# Side-chain swaps in a nanobody against a YCII-related protein

The target is a YCII-related domain-containing protein from Actinomycetes, possibly one domain of it, and the binder is a 124-residue nanobody.

Target sequence: MTARFAYFYLMGADTARIRSSARAHAEHWRTLALADYLGGPFGDRSGGLITFRADDVRDAERMVASDPFFLEGLLDSWTLKEWAVDGAPG

Starting design: QVKLEESGGGSVQTGGSLRLTCAASGRTDSIYAMGWFRQAPGKEREFVSGIFLHTGATGYADSVKGRFTISRDNAKNTVDLQMNSLKPEDTAIYYCAAMPKFSNFRRPENMDYWGQGTQVTVSS

Structure prediction before any mutation:
């Protein structure tokens, strides 16, 4: 049994480092091949939302901890929450 | 409670190397990340390097990338900082720190536990 998580983040001010790390950030999440994955930047590129299944909050935290944006301190803010989806999941 | 003890500081000439060790004791199973900060006279304490203990993911300050390497030994509850190609600008008191909550290890305010510090002096 896995749980659903939502990871919301806003980018900091260091646009040069953000730009140089963007490919590694996308590759990190792609290679994890997570179940029920939906993720991407906001339309205004101020940050992003990534949702996925993981075994528990510790597992989700390990995934975030290795994201280049998080690890390199490029975020202004971030939130990671278990998400109790109301409805009929697939 | 967690107690942190640094060792390995000392004096070296420019271009030299030192290896710092931080030993954690107490409730070490609660530590999420450990890292090193440093403070030179008249300056604010600054991030040097950090490591998430469960994943091994590391981060470095730009000023030390390529010269310093952080590593962990979870069996011994230690974190080492190998400092190569040392420069006079690396002269500082180096503090080990530990973070019991998942957060950004680059920020000193996220560190709940601190060592007493060990002096590193790099002479020209």
């Amino acid at each position: 049994m896995t749980a659903r998580f939502a990871y919301f983040y806003l980018m900091g001010a260091d646009t040069a480092r953000i730009r140089s790390s963007a490919r590694a950030h996308a590759e990190h999440w792609r290679t994890l091949a997570l179940a029920d994955y939906l993720g991407g930047p906001f339309g205004d590129r101020s940050g992003g939302l990534i949702t996925f299944r993981a075994d528990d909050v510790r597992d989700a935290e390990r995934m975030v901890a290795s994201d280049p944006f998080f690890l390199e301190g490029l975020l202004d803010s971030w939130t990671l929450k278990e998400w109790a989806v109301d409805g009929a999941p697939g | 409670q967690v107690k942190l003890e640094e060792s390995g500081g000392g004096s070296v000439q420019t271009g030299g190397s030192l290896r710092l060790t931080c030993a954690a004791s107490g409730r070490t199973d609660s530590i999420y990340a450990m890292g090193w900060f440093r403070q030179a006279p008249g300056k604010e304490r600054e991030f040097v390097s950090g490591i998430f203990l469960h994943t091994g993911a590391t981060g470095y300050a730009d000023s030390v990338k390529g010269r310093f390497t952080i590593s962990r030994d979870n069996a011994k509850n230690t974190v080492d900082l190998q400092m190569n190609s040392l420069k006079p600008e690396d002269t500082a008191i180096y503090y080990c720190a530990a973070m019991p909550k998942f957060s950004n290890f680059r920020r000193p305010e996220n560190m709940d536990y601190w060592g007493q510090g060990t002096q590193v002096t790099v002479s020209s």

Numbering is sequential along each chain. The starting design sits against a largely helical surface. The binder's Phe52, in CDR2, and Phe102 and Phe105, in CDR3, cover a patch formed by target Val64, Ala65, Phe70, Leu71 and Trp78. On one flank, binder Tyr32, His54 and Thr55 meet target Arg58, Glu61 and Arg62; on the other, binder Lys65 and Arg106 form salt bridges with target Glu72.

All structures and outcomes here come from prediction, not measurement. Each step is compared with the baseline, the best design up to that point.

## Isoleucine for Gly59, tryptophan for Phe102

Isoleucine goes in place of Gly59, which grazes target Leu71, and tryptophan in place of Phe102, which rests against target Glu61, Val64, Ala65, Phe70 and Trp78. Under these swaps, predicted affinity falls sharply, and no reliable binding arrangement emerges. Both add bulk, so crowding is plausible at either position.

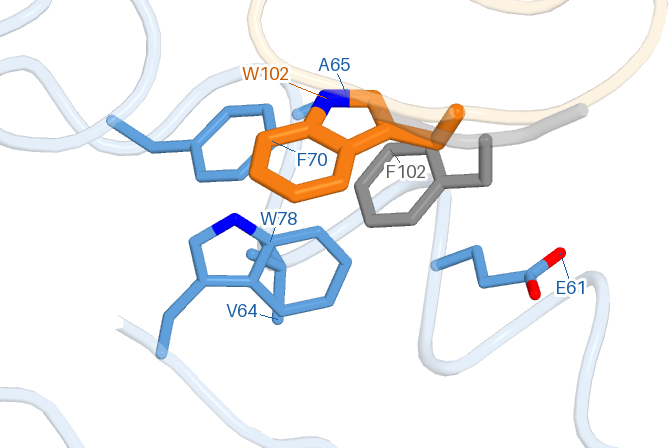
Tryptophan in place of Phe102, overlaid on the earlier pose, with the old side chain gray, the new one orange and target Glu61, Val64, Ala65, Phe70 and Trp78 blue. Dashes in these pictures mark polar contacts in a single prediction; some don't hold up in repeat predictions, and the text doesn't count them.

## Isoleucine for Phe105, histidine for Arg106

Isoleucine replaces Phe105, which lies against target Leu71. Histidine replaces Arg106, which pairs with target Glu72 and hydrogen-bonds to the Leu71 backbone, but sits near the like-charged target Arg17. In their presence, predicted binding is diminished. Ile105 finds no lasting contact, while His106 loses the salt bridge but bonds to the backbone of target Leu71 and Gly73. This step alone cannot apportion the loss.

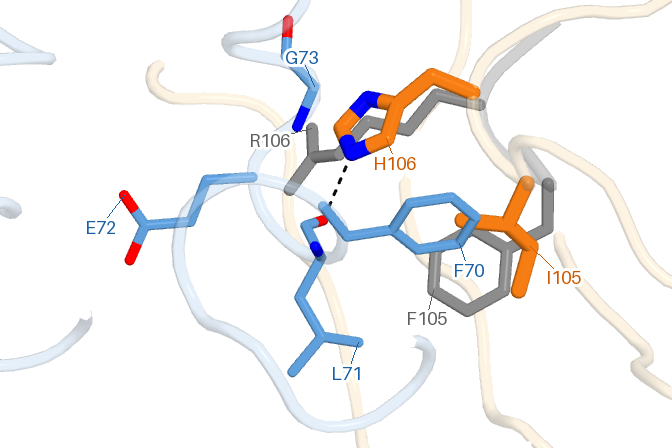
The swaps at 105 and 106 beside target Phe70, Leu71, Glu72 and Gly73.

## Tryptophan for Thr58, asparagine for Arg106

Tryptophan takes the place of binder Thr58, which skims target Leu71, and asparagine that of Arg106, the partner of target Glu72. The variant shows essentially unchanged predicted binding and is set aside. Trp58 remains peripheral, while Asn106 keeps the backbone bond to target Leu71 and leans on Gly73. Elsewhere, binder Asn104 gains a hydrogen bond to target Trp78 and His54 loses one to target Arg58, so gains and losses may cancel.

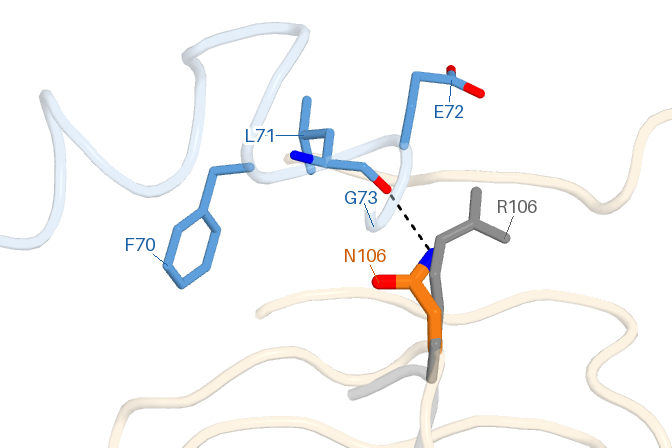
Asparagine in place of Arg106, near target Leu71, Glu72 and Gly73.

## Asparagine for Tyr32

Asparagine goes in place of CDR1's Tyr32, which presses against target Arg58 and Glu61 and hydrogen-bonds to the latter. By prediction, the swap is a gain for binding, and it enters the baseline. Asn32 only brushes target Glu61, so the contacts do not explain the gain; removing the ring may let neighbouring loops settle better.

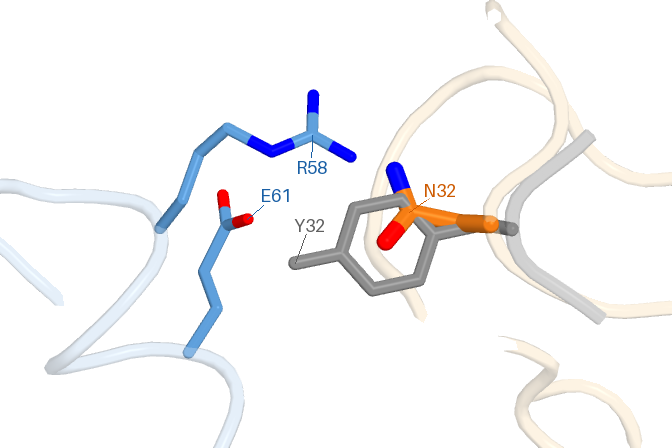
Asparagine in place of Tyr32, with target Arg58 and Glu61.

## Asparagine for Thr55, tyrosine for Arg107

Asparagine replaces Thr55, which rests on target Arg62, and tyrosine replaces Arg107, which lies just within reach of target Leu75 and Asp76. Were the binder to take on both, the expected result would be weaker binding. Asn55 hydrogen-bonds to target Ser66 and the Arg62 backbone, and Tyr107 only grazes Leu75. The new bonds may not repay the lost packing, though neither swap is isolated.

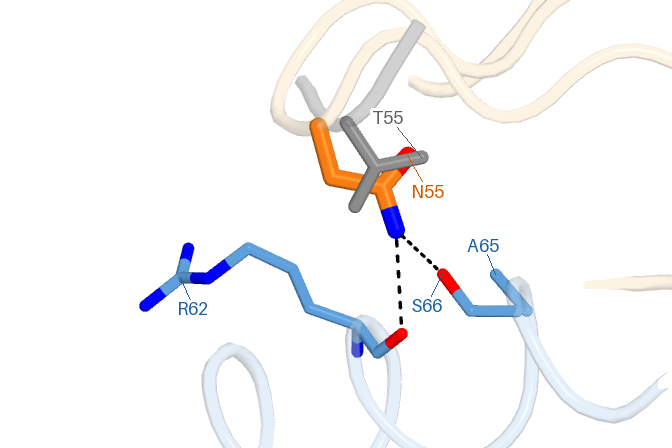
Asparagine in place of Thr55, with target Arg62, Ala65 and Ser66.

## Isoleucine for Phe105

Isoleucine now goes in alone in place of Phe105, the ring against target Leu71. With it, the binder is predicted to underperform the baseline. Ile105 again holds no stable contact, suggesting that a shorter, branched side chain cannot reach the leucine. This could account for the earlier loss alongside His106.

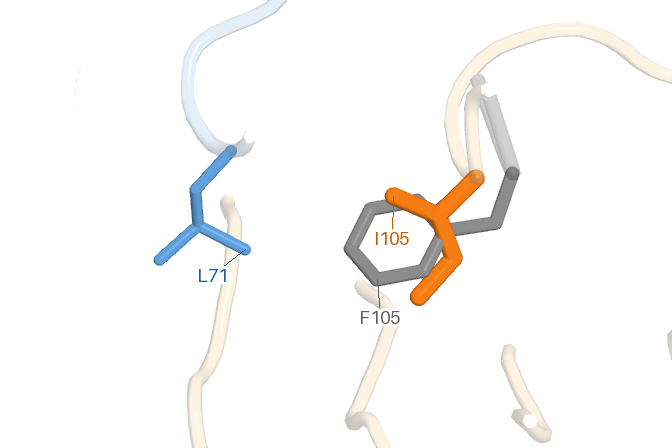
Isoleucine in place of Phe105, opposite target Leu71.

## Arginine for Phe102, leucine for Ser103

Arginine replaces Phe102, at the centre of the hydrophobic patch, and leucine replaces Ser103, which lightly meets target Phe70 and Trp78. Under this pair, computed affinity drops steeply, and the binder cannot be placed with confidence. A charge on a largely nonpolar surface is a likely cost, although the bulkier leucine may contribute.

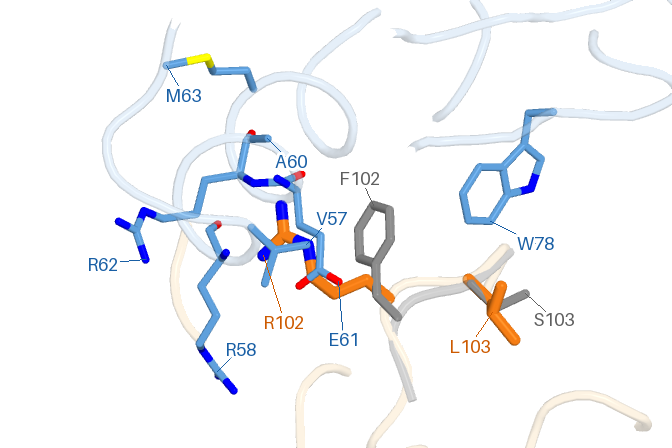
The swaps at 102 and 103 overlaid on the earlier pose, near target Arg58, Glu61, Arg62 and Trp78.

## Alanine for Ser103, aspartate for Asn104

Alanine goes in place of Ser103 and aspartate in place of Asn104; both original residues skirt target Phe70 and Trp78. In the presence of these swaps, modelled binding is greatly diminished. Ala103 keeps both light contacts and Asp104 only that with Phe70, too small a change to explain the loss. A negative charge beside the aromatic rings, or an altered loop shape, may be responsible.

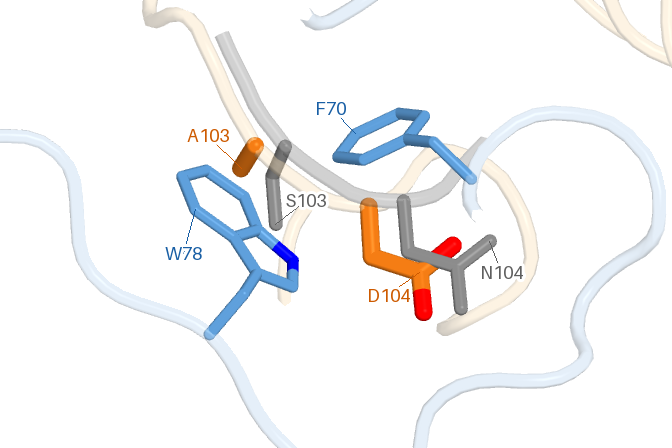
Ala103 and Asp104 beside target Phe70 and Trp78.

## Tyrosine for Ser103, leucine for Asn104

Tyrosine replaces Ser103 and leucine replaces Asn104, again at the edge of target Phe70 and Trp78. This variant shows much reduced predicted binding, with no dependable pose. Hydrophobic groups might seem suited to aromatic neighbours, but this stretch of CDR3 may lack room for them or depend on its original residues for shape.

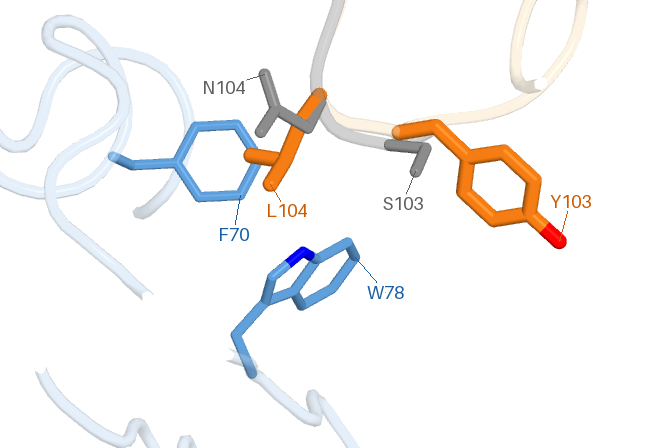
Tyr103 and Leu104 overlaid on the earlier pose, with target Phe70 and Trp78.

## Leucine for Phe52

Leucine goes in place of Phe52, which covers target Ala65, Phe70 and Leu71. The prediction makes this a heavy loss for binding, and the complex no longer takes a convincing form. Since leucine is also hydrophobic, the ring's size and flat shape probably matter.

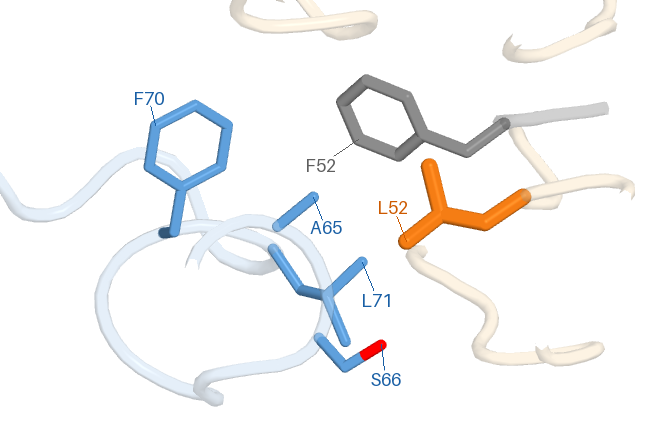
Leucine in place of Phe52, with target Ala65, Ser66, Phe70 and Leu71.

## Tyrosine for His54

Tyrosine replaces His54, which in the current baseline leans on target Arg62. Were the binder to adopt it, little change in binding would be expected, so the histidine stays. Tyr54 lies against target Arg58 and Arg62 and hydrogen-bonds to the former. These extra contacts bring no evident benefit, perhaps because they compete with water.

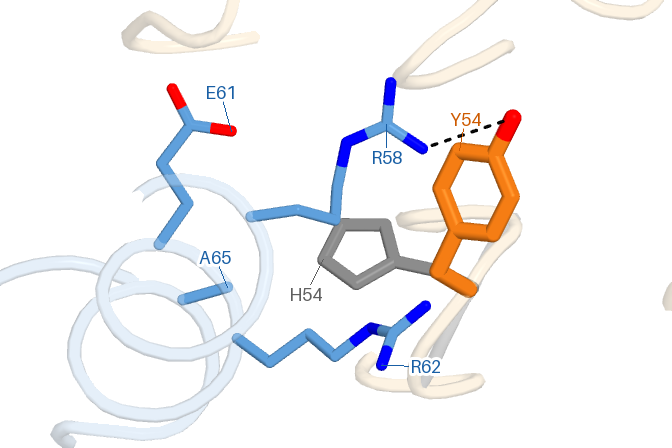
Tyrosine in place of His54, among target Arg58, Glu61, Arg62 and Ala65.

## Proline for Thr55

Proline goes in place of Thr55, the residue resting on target Arg62. With proline there, the binder is predicted to outbind the baseline, and the swap is kept. Pro55 preserves the same contact, so the benefit may come from stiffening CDR2 in a shape that fits the helix.

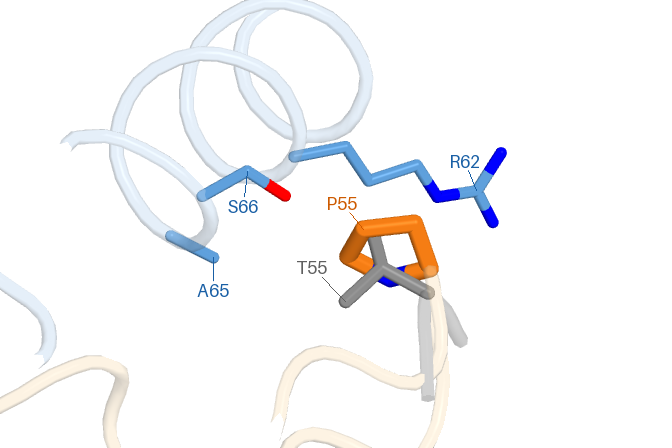
Proline in place of Thr55, with target Arg62, Ala65 and Ser66.

## Glutamine for Arg107

Glutamine replaces Arg107, which lies at the fringe of target Leu75 and Asp76. Under this swap, predicted affinity holds steady, and the baseline stands. Gln107 makes no persistent contact with the target, implying that the arginine contributes little.

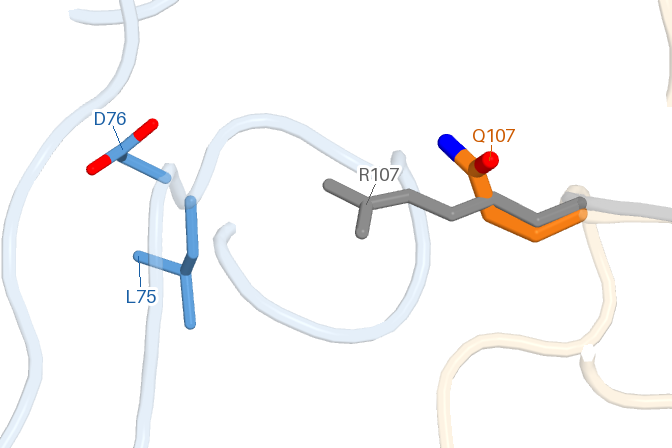
Glutamine in place of Arg107, near target Leu75 and Asp76.

## Aspartate for His54, glycine for Ser103

Aspartate goes in place of His54, which lies on target Arg62, and glycine in place of Ser103, bordering target Phe70 and Trp78. In their presence, modelled binding is enhanced, and both join the baseline. Asp54 forms salt bridges with target Arg58 and Arg62, while Gly103 keeps the serine's light contacts. Charge pairing is an appealing explanation, but glycine may also ease the CDR3 backbone, and the two effects are not separated.

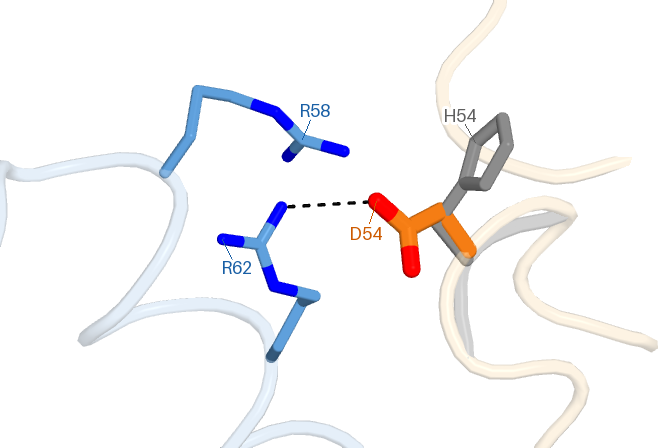
Aspartate in place of His54, with target Arg58 and Arg62.

## Isoleucine for Phe102

Isoleucine replaces Phe102, which spans target Glu61, Val64, Ala65, Phe70 and Trp78. The variant shows reduced predicted binding and is not retained. Ile102 keeps the other contacts but loses target Val64, suggesting that it fills the site less completely than the ring.

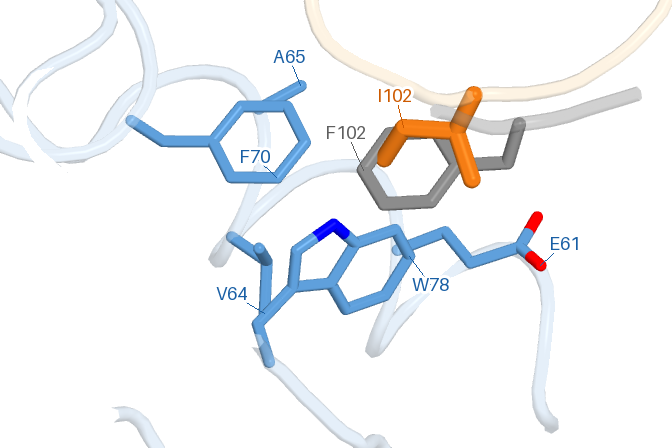
Isoleucine in place of Phe102, with target Glu61, Val64, Ala65, Phe70 and Trp78.

## Histidine for Arg106

Histidine goes in alone in place of Arg106, which engages target Glu72 and the Leu71 backbone. By prediction, the swap makes little difference to binding, and the arginine remains. His106 bonds to the backbone of target Leu71 and Gly73, binder Asp62 settles against target Arg17, and binder Arg107 bonds to the target Asp76 backbone. These contacts, with less repulsion from target Arg17, may offset the lost salt bridge.

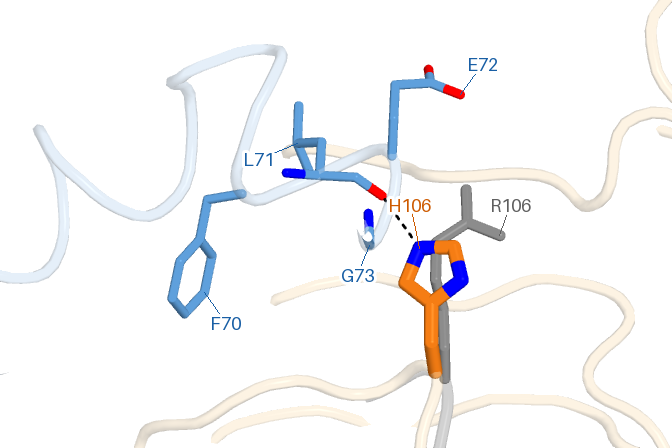
Histidine in place of Arg106, near target Phe70, Leu71, Glu72 and Gly73.

## The resulting design

The best design carries asparagine in place of Tyr32, aspartate in place of His54, proline in place of Thr55 and glycine in place of Ser103. Its interface is modelled with confidence, and its predicted binding is far better than that of the starting design.

Final design: QVKLEESGGGSVQTGGSLRLTCAASGRTDSINAMGWFRQAPGKEREFVSGIFLDPGATGYADSVKGRFTISRDNAKNTVDLQMNSLKPEDTAIYYCAAMPKFGNFRRPENMDYWGQGTQVTVSS

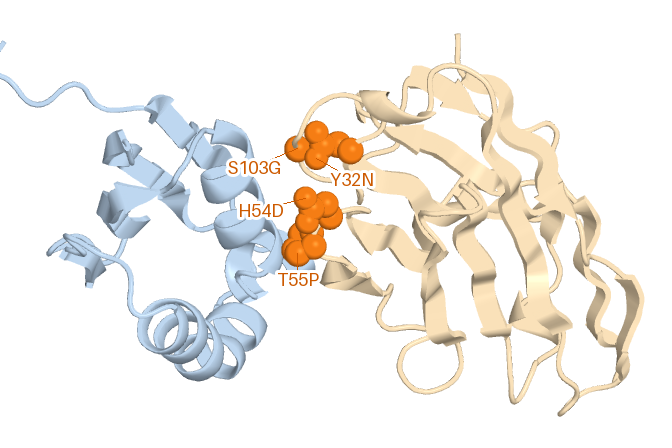
The final complex, with the target pale blue, the binder pale orange and side chains that differ from the start as orange spheres.

## What the target asks of a binder

The predictions favor phenylalanine at binder positions 52, 102 and 105, covering the hydrophobic patch around target Ala65, Phe70 and Leu71. An aliphatic substitute at any of them lowers predicted binding, most severely at 52, and the pairs containing tryptophan or arginine at 102 fare very poorly.

Toward target Arg58 and Arg62, they favor compact side chains: asparagine at binder position 32, proline at 55 and aspartate at 54, the last tested only with glycine at 103. On the other flank, binder Lys65 pairs with target Glu72 and binder Asp62 with target Arg17, though neither is varied. Position 106 accepts arginine, histidine or, in a paired swap, asparagine, all of which hydrogen-bond to the target Leu71 backbone; its salt bridge appears replaceable.

The predictions also counsel keeping position 103 small and retaining Asn104, since every pair that adds bulk or charge there fares far worse. Extra contacts alone are a poor guide: what this surface appears to reward is a close aromatic fit, bordered by compact loops and complementary charge.